# Reading a nanobody interface on a GIY-YIG protein

One glutamine on a target strand is hydrogen-bonded to the backbone of the binder's CDR3 loop and also lies against a leucine of that loop. It belongs to a GIY-YIG domain-containing protein from Gammaproteobacteria, and the binder is a 122-residue nanobody.

Target: MTEPVIWQLYMVQTAAGALYTGITLDVIRRFRQHQQGTGAKALRGKGPLSLQYSSVVGSRAAASRLEYQVKQLTRGKKLQIIASQPASLADWLTQNG

Starting binder: DVQLVESGGGLVQPGGSLRLSCAASGFTSGILVMGWFRQAPGKEREFIGAIMVDSGSKFYAVSEKGRFTISRDNSKNTLYLQMNSLRPEDTAVYYCAALAQSGVTRVLEFYWGQGTLVTVSS

Predicted complex (target, then binder):
């Protein structure tokens, strides 16, 4: 049996406090790439980095839609996501977004 | 130096009410969010609700249905959880949490209290 391909959404904080949102198939591997300077250009030189949130989403299309929604949120709303650690980000965004 | 201290837990009968307190001290930079979590035996920690320190805006878990109310006394840096219509399912250790910036690195960090036990039983 093959495992389904399940996309994850995550949020990383830079040393300066800025919040970066991304999607990936493997949060641990992608976060390591960012830490090593081989990931997103926006995060290079911004360490130390801190992984603040991650959640399983599903299809790439669903993860991309959630990524777009989260990127449009105010910092205060992003802090609410981090503080509440919702298991379903989609449900959280429907109620709070 | 940094401390969150919960109090107010105890044994209460079903249908009763209880008010939990959390005193925060020792933070070198501002606390951004204060909130409550709980963990029942054998279950994962569950978010209840929180308050944004600057604006006073409150937000609750998606599953929360209005039995619990969060408030904060700015002058005492104390967070409260008013719990009404308590049920046996509310039996858990209740944790205060704070999301704050470290004064040196500006990294967001979670700080946790020791927890206070609430038992709802007849």
């Amino acid at each position: 049996m093959t495992e389904p391909v399940i996309w994850q959404l995550y949020m990383v904080q830079t040393a300066a406090g800025a919040l970066y949102t991304g999607i990936t198939l493997d949060v641990i591997r992608r976060f390591r790439q960012h830490q090593q300077g081989t990931g997103a250009k926006a995060l290079r030189g911004k360490g130390p980095l801190s992984l603040q949130y991650s959640s399983v989403v599903g299809s790439r299309a669903a993860a991309s839609r959630l990524e777009y929604q989260v990127k449009q949120l105010t910092r205060g709303k992003k802090l609410q996501i981090i503080a509440s650690q919702p298991a379903s980000l989609a449900d959280w965004l429907t109620q709070n977004g | 130096d940094v401390q969150l201290v919960e109090s107010g837990g105890g044994l209460v009968q079903p249908g009763g009410s209880l008010r939990l307190s959390c005193a925060a001290s020792g933070f070198t930079s501002g606390i951004l969010v204060m909130g409550w979590f709980r963990q029942a035996p054998g279950k994962e920690r569950e978010f209840i609700g929180a308050i944004m320190v600057d604006s006073g805006s409150k937000f609750y878990a998606v599953s929360e249905k209005g039995r619990f109310t969060i408030s904060r006394d700015n002058s005492k840096n104390t967070l409260y959880l008013q719990m009404n219509s308590l049920r046996p399912e509310d039996t858990a250790v209740y944790y205060c949490a704070a999301l704050a910036q470290s004064g040196v690195t500006r990294v967001l960090e979670f700080y946790w209290g020791q927890g206070t036990l609430v038992t709802v039983s007849s």

Every structure and outcome here is a computed prediction, with nothing measured at the bench. Numbering runs sequentially along each chain, without an antibody scheme. Substituted residues are the binder's, their contact partners are the target's, and the baseline is the best design so far.

## V33→Y + V107→R

Problem: V33 in CDR1 rests on target A83, while V107 in CDR3 grazes Q13, S50 and Q52. Does this pair of substitutions loosen the binder's hold?

Solution: Yes, the predicted hold is greatly reduced. No reliable pose emerges, and either larger side chain could be responsible.

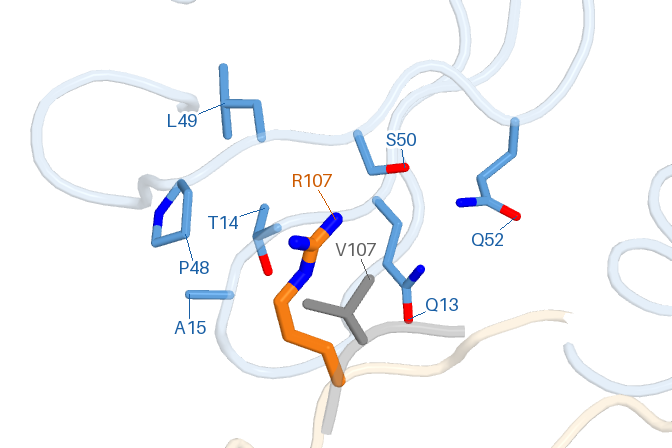
V107→R near target Q13, S50 and Q52, with the old side chain gray, the new one orange and the target blue. Here and below, any dashes link polar atoms that lie close in one sampled model; the text counts only contacts that most of the models share.

## L99→W

Problem: L99 in CDR3 sits against target I82. True or false: tryptophan here binds about as well?

Solution: False; predicted binding is far worse. The placement is uncertain, but an indole may fit poorly against this helix.

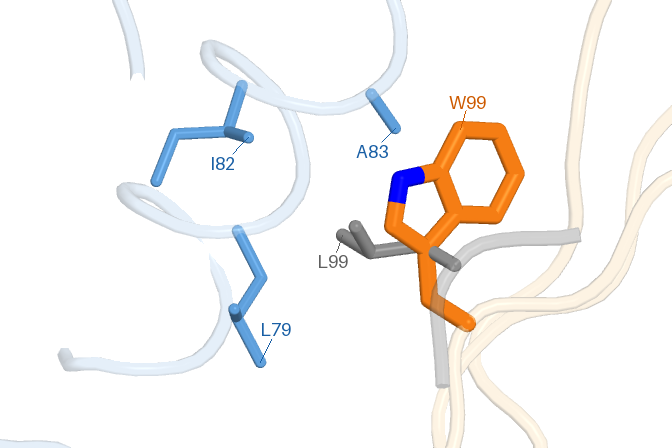
L99→W beside target L79, I82 and A83.

## V33→F

Problem: Is phenylalanine an improvement on the valine that meets target A83?

Solution: No, it is a predicted step backward, without a dependable pose. Both designs with a ring at 33 lose, suggesting limited room.

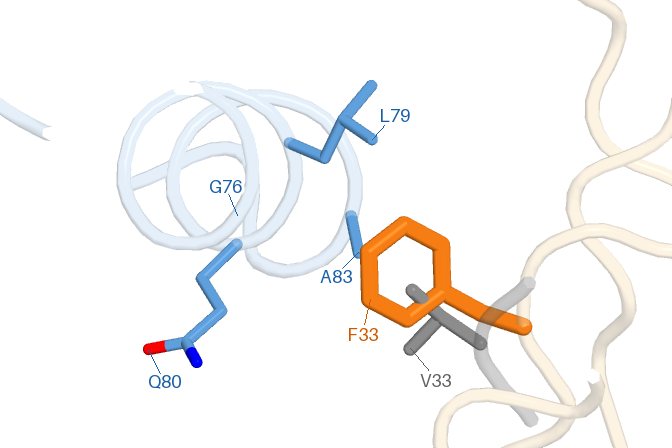
V33→F with target L79, Q80 and A83.

## L108→Y

Problem: L108 in CDR3 makes backbone hydrogen bonds to target Q13 and Q52 and nestles against both and L79. How does tyrosine alter recognition?

Solution: Modelled recognition worsens, and the new contacts are unresolved. Tyrosine has the same backbone groups, so the likelier trouble is fitting its ring between strand and helix.

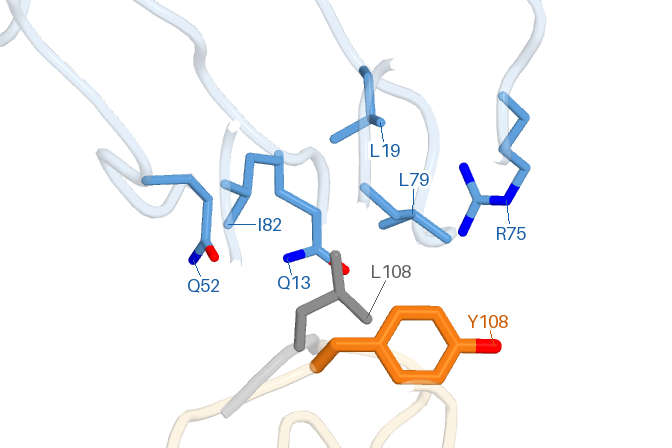
L108→Y among target Q13, Q52 and L79.

## L99→V + F110→Y

Problem: L99 touches target I82, and F110 in CDR3 covers I82 and A83. Does shortening one and adding a hydroxyl to the other reduce the hold?

Solution: Yes, the computed hold is weaker. With no settled pose, we cannot separate lost leucine contact from an awkward hydroxyl.

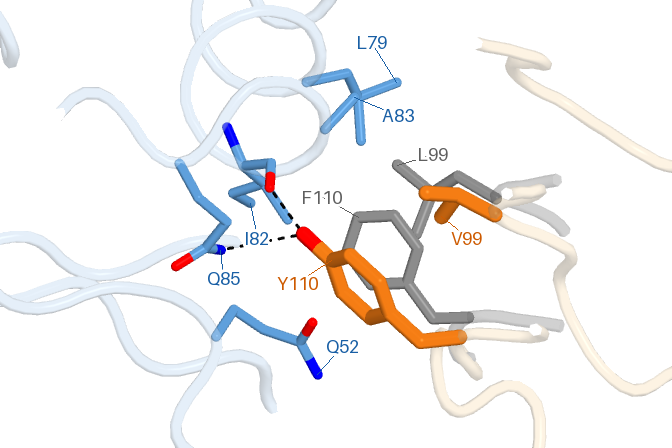
L99→V + F110→Y near target I82, A83 and Q85.

## R106→W + L108→S

Problem: In CDR3, R106 shares a backbone hydrogen bond with target Q13, and L108 spans Q13, Q52 and L79. True or false: this design matches the baseline?

Solution: False; it is expected to bind far worse. Its geometry is unclear, though serine plausibly leaves leucine's space unfilled, and tryptophan may contribute.

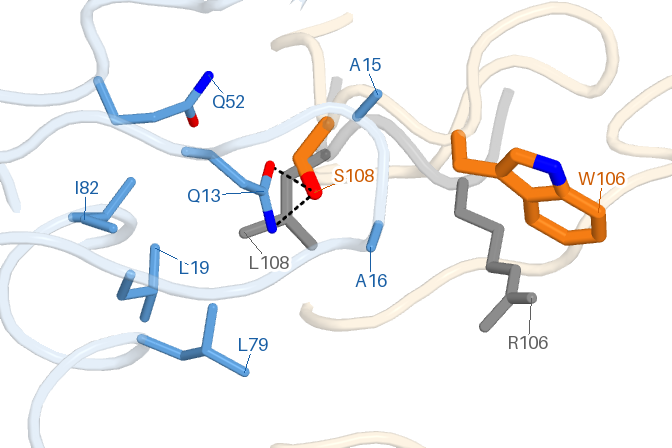
R106→W + L108→S with target Q13, A15, Q52 and L79.

## M52→D + R106→K

Problem: M52 in CDR2 leans on target L79, and R106 bonds to Q13. Do aspartate and lysine improve binding?

Solution: No, predicted binding declines, with no trustworthy pose. Lysine preserves the charge, so suspicion falls more on placing a carboxylate beside a nonpolar leucine.

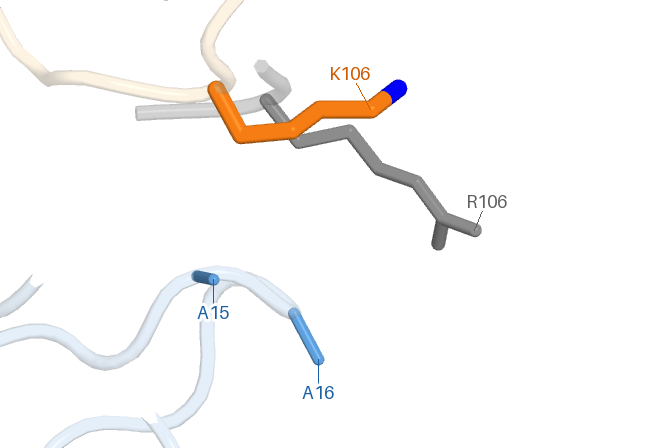
R106→K near target A15 and A16.

## R106→Y + F110→Y

Problem: R106 bonds to target Q13, and F110 lies over I82 and A83. How do two tyrosines alter recognition?

Solution: Recognition worsens in the prediction. No contacts can be assigned securely, so the cause remains open.

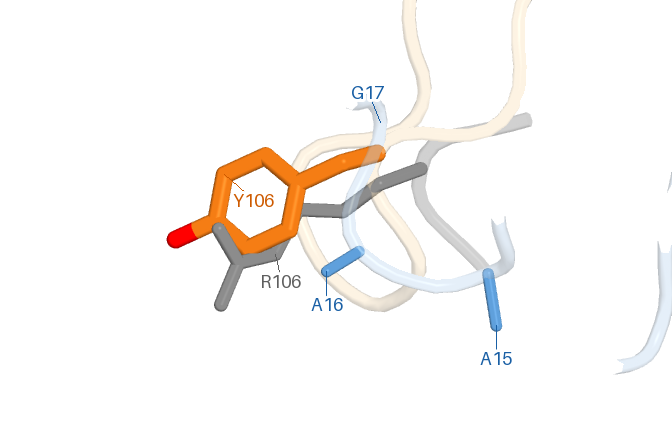
R106→Y beside target A15, A16 and G17.

## V53→L + V107→L

Problem: V53 in CDR2 has no lasting target contact, and V107 brushes Q13, S50 and Q52. Do two leucines weaken the hold?

Solution: No, the predicted hold becomes firmer, and this design becomes the baseline. L107 settles against target S50, while L53 still lacks a consistent partner. The longer reach at 107 may help, but neither substitution is tested alone.

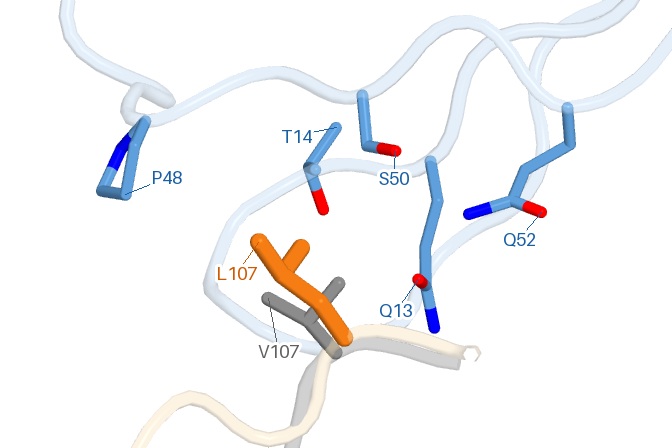
V107→L near target Q13, S50 and Q52.

## R106→I

Problem: R106 meets target Q13 through a backbone hydrogen bond. True or false: isoleucine serves about equally well?

Solution: False; computed binding is worse. I106 keeps the bond and adds contact with target A15, A16 and G17, so the contacts do not explain the loss. Touching more of the target need not improve a design.

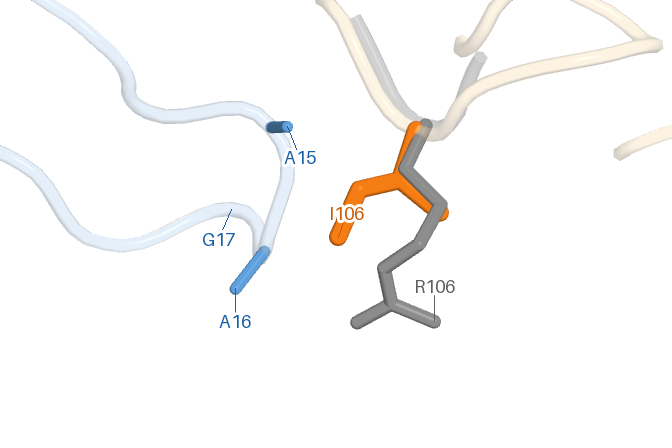
R106→I with target A15, A16 and G17.

## L32→E

Problem: L32 in CDR1 lies against target L79 in this baseline. Is glutamate an improvement?

Solution: No, it is predicted to be on par, and leucine stays. E32 forms a salt bridge with target R75, but the L79 contact goes, and binder L99 loses touch with A83. These changes may cancel.

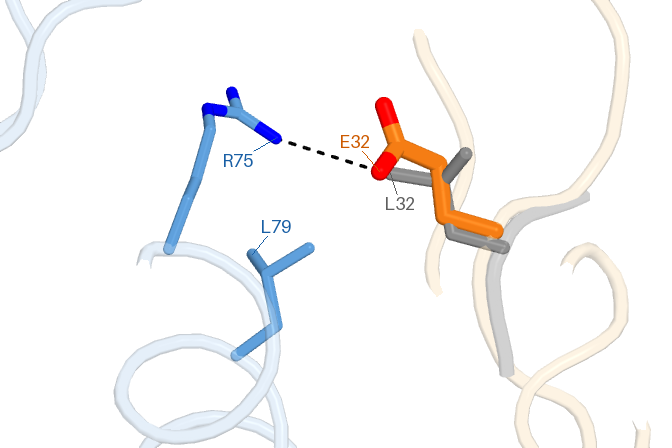
L32→E beside target R75 and L79.

## L99→H + F110→Y

Problem: L99 now contacts target I82 and A83, and F110 contacts A83 and Q85. How does this more polar pair alter recognition?

Solution: Predicted recognition worsens sharply, leaving no clear pose. The earlier design pairing Y110 with V99 loses less, hinting that histidine suits this nonpolar patch poorly, although the baselines differ.

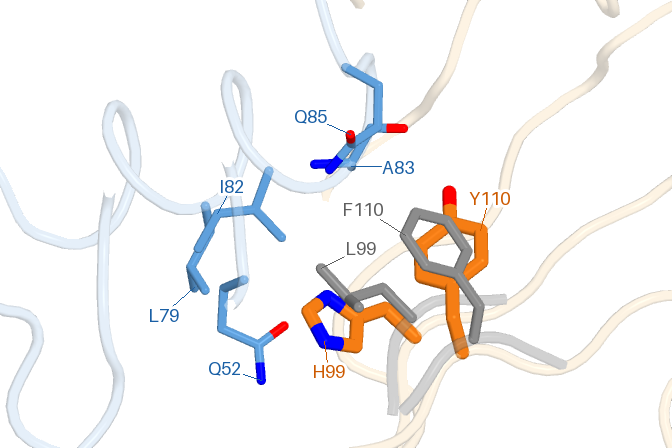
L99→H + F110→Y, laid onto the earlier design's pose, near target I82, A83 and Q85.

## F59→T + L107→N

Problem: F59 in CDR2 covers target Q80 and A83, and L107 meets S50. Do threonine and asparagine reduce the hold?

Solution: Yes, the modelled hold is much weaker, and the pose is uncertain. Both substitutions give up nonpolar surface, which could matter at either position.

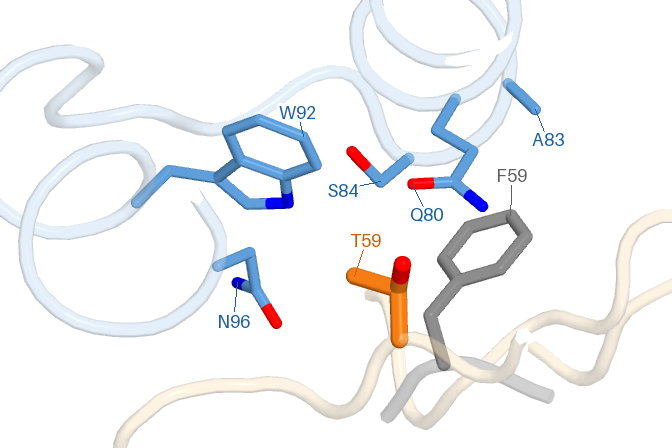
F59→T near target Q80, A83, S84 and W92.

## L99→K + F110→Y

Problem: L99 rests on target I82 and A83, with F110 on A83 and Q85. True or false: lysine and tyrosine leave binding about the same?

Solution: False; expected binding is far worse. No convincing pose appears. Burying lysine's charge would probably be costly, though tyrosine's share is unknown.

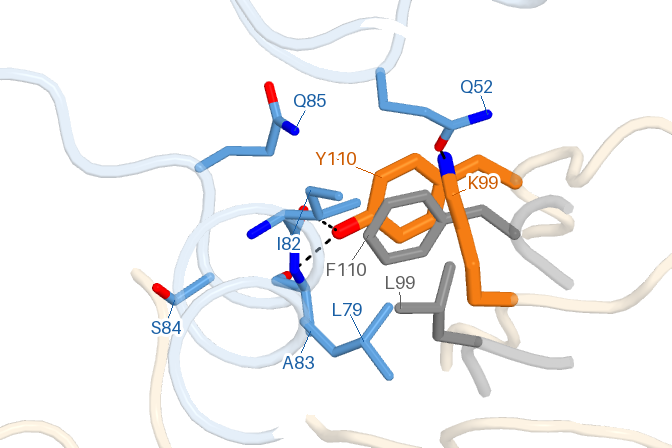
L99→K + F110→Y with target I82, A83 and Q85.

## F110→M

Problem: Is flexible methionine an improvement on the ring that meets target A83 and Q85?

Solution: Yes, it is a predicted improvement, and M110 joins the baseline. It only skims A83, so added contact cannot explain the gain. Perhaps a slimmer side chain lets the loop settle more comfortably.

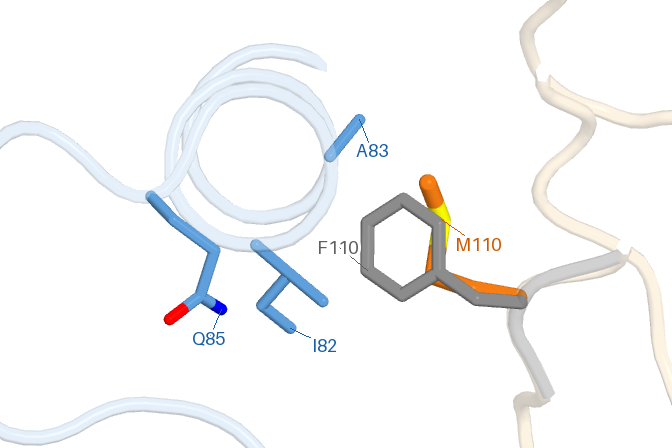
F110→M beside target I82, A83 and Q85.

## L99→I

Problem: L99 still sits on target I82 and A83. How does its isomer alter recognition?

Solution: Computed recognition becomes far worse, with no reliable placement. Size and hydrophobicity hardly change, which points to shape: isoleucine branches closer to the backbone.

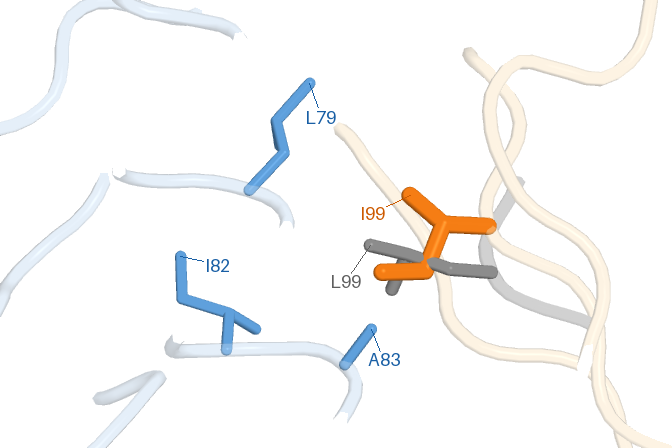
L99→I near target L79, I82 and A83.

## L99→F + L108→T

Problem: L99 contacts target I82 and A83, while L108 engages Q13, Q52 and L79. Does replacing both leucines loosen the hold?

Solution: Yes, the predicted hold drops steeply. The pose is unresolved; a ring may fit badly at 99, threonine may fall short at 108, or both.

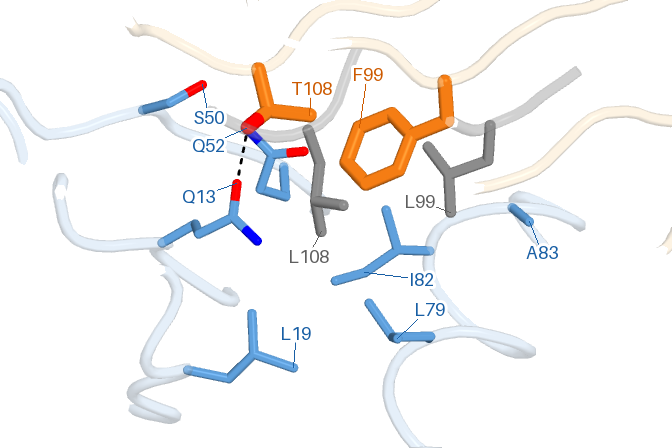
L99→F + L108→T among target Q13, Q52, L79 and I82.

## G103→R + L107→V

Problem: G103 in CDR3 has no regular target partner, and L107 rests on S50. True or false: adding arginine and restoring valine leaves binding about equal?

Solution: False; predicted binding is better, and both substitutions enter the baseline. R103 finds no stable partner, V107 lightly touches Q13, S50 and Q52, and binder L32 picks up contact with target L79. Replacing glycine might restrain the loop, but neither substitution can take sole credit.

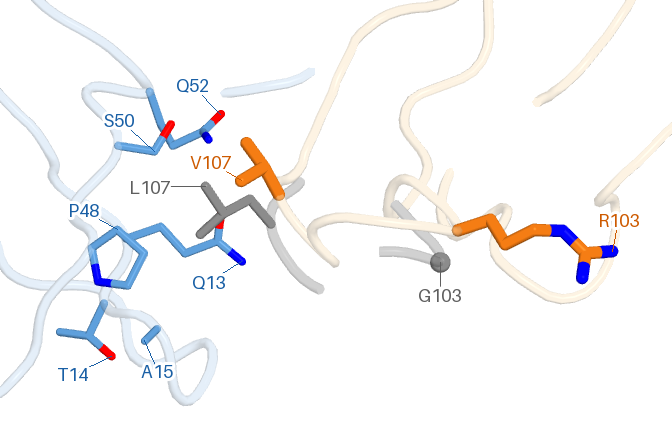
G103→R + L107→V with target Q13, S50 and Q52.

## L99→E + V107→K

Problem: L99 lies on target I82 and A83, and V107 grazes Q13, S50 and Q52. Are charged side chains an improvement here?

Solution: No, they are a large predicted step backward, without a credible pose. Glutamate against a nonpolar patch is a likely burden, and lysine may add to it.

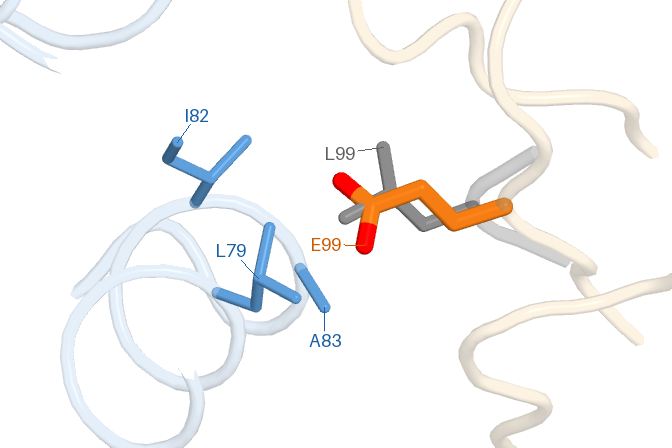
L99→E, laid onto the earlier design's pose, near target L79, I82 and A83.

## The resulting design

The best design carries V53→L + G103→R + F110→M, with position 107 back at valine. Its predicted binding is far better than the starting binder's, and its interface is modelled with confidence.

Final binder: DVQLVESGGGLVQPGGSLRLSCAASGFTSGILVMGWFRQAPGKEREFIGAIMLDSGSKFYAVSEKGRFTISRDNSKNTLYLQMNSLRPEDTAVYYCAALAQSRVTRVLEMYWGQGTLVTVSS

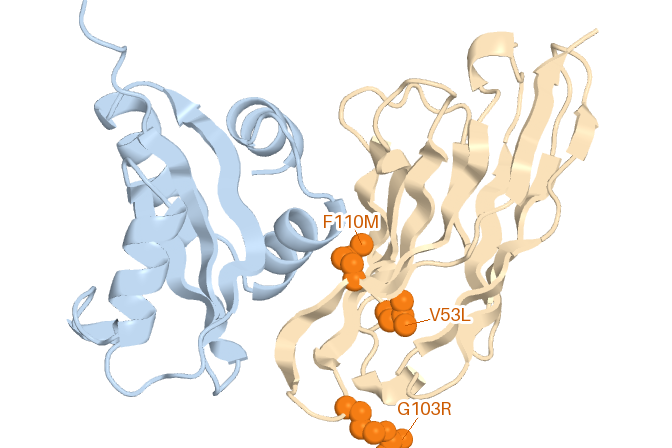
The whole final complex, with the target pale blue, the binder pale orange and the side chains that differ from the start as orange spheres.

## What this target wants from a binder

The predictions favor leucine at binder positions 99 and 108. L99 fits against target I82 and A83, and every design replacing it loses, even with isoleucine alone. L108 links the two parts of the site, making backbone hydrogen bonds to strand residues Q13 and Q52 while touching L79 on the helix.

Around them, the favored surface is largely nonpolar. Binder L32 and M52 meet target L79, a small V33 meets A83, and F59 meets Q80. Framework residues F47 and V62, never varied here, reach target S84 and Q95. Position 32 also tolerates glutamate, paired with target R75.

At the margins, the predictions prefer methionine to phenylalanine at binder 110 and favor keeping R106. L53 and R103 arrive only in pairs of substitutions and lack steady contacts, so their separate value is unknown. The predictions argue against rings at 33, 99 and 108 and, less directly because the evidence comes from paired substitutions, against polar or charged replacements at 52, 59, 99, 107 and 108.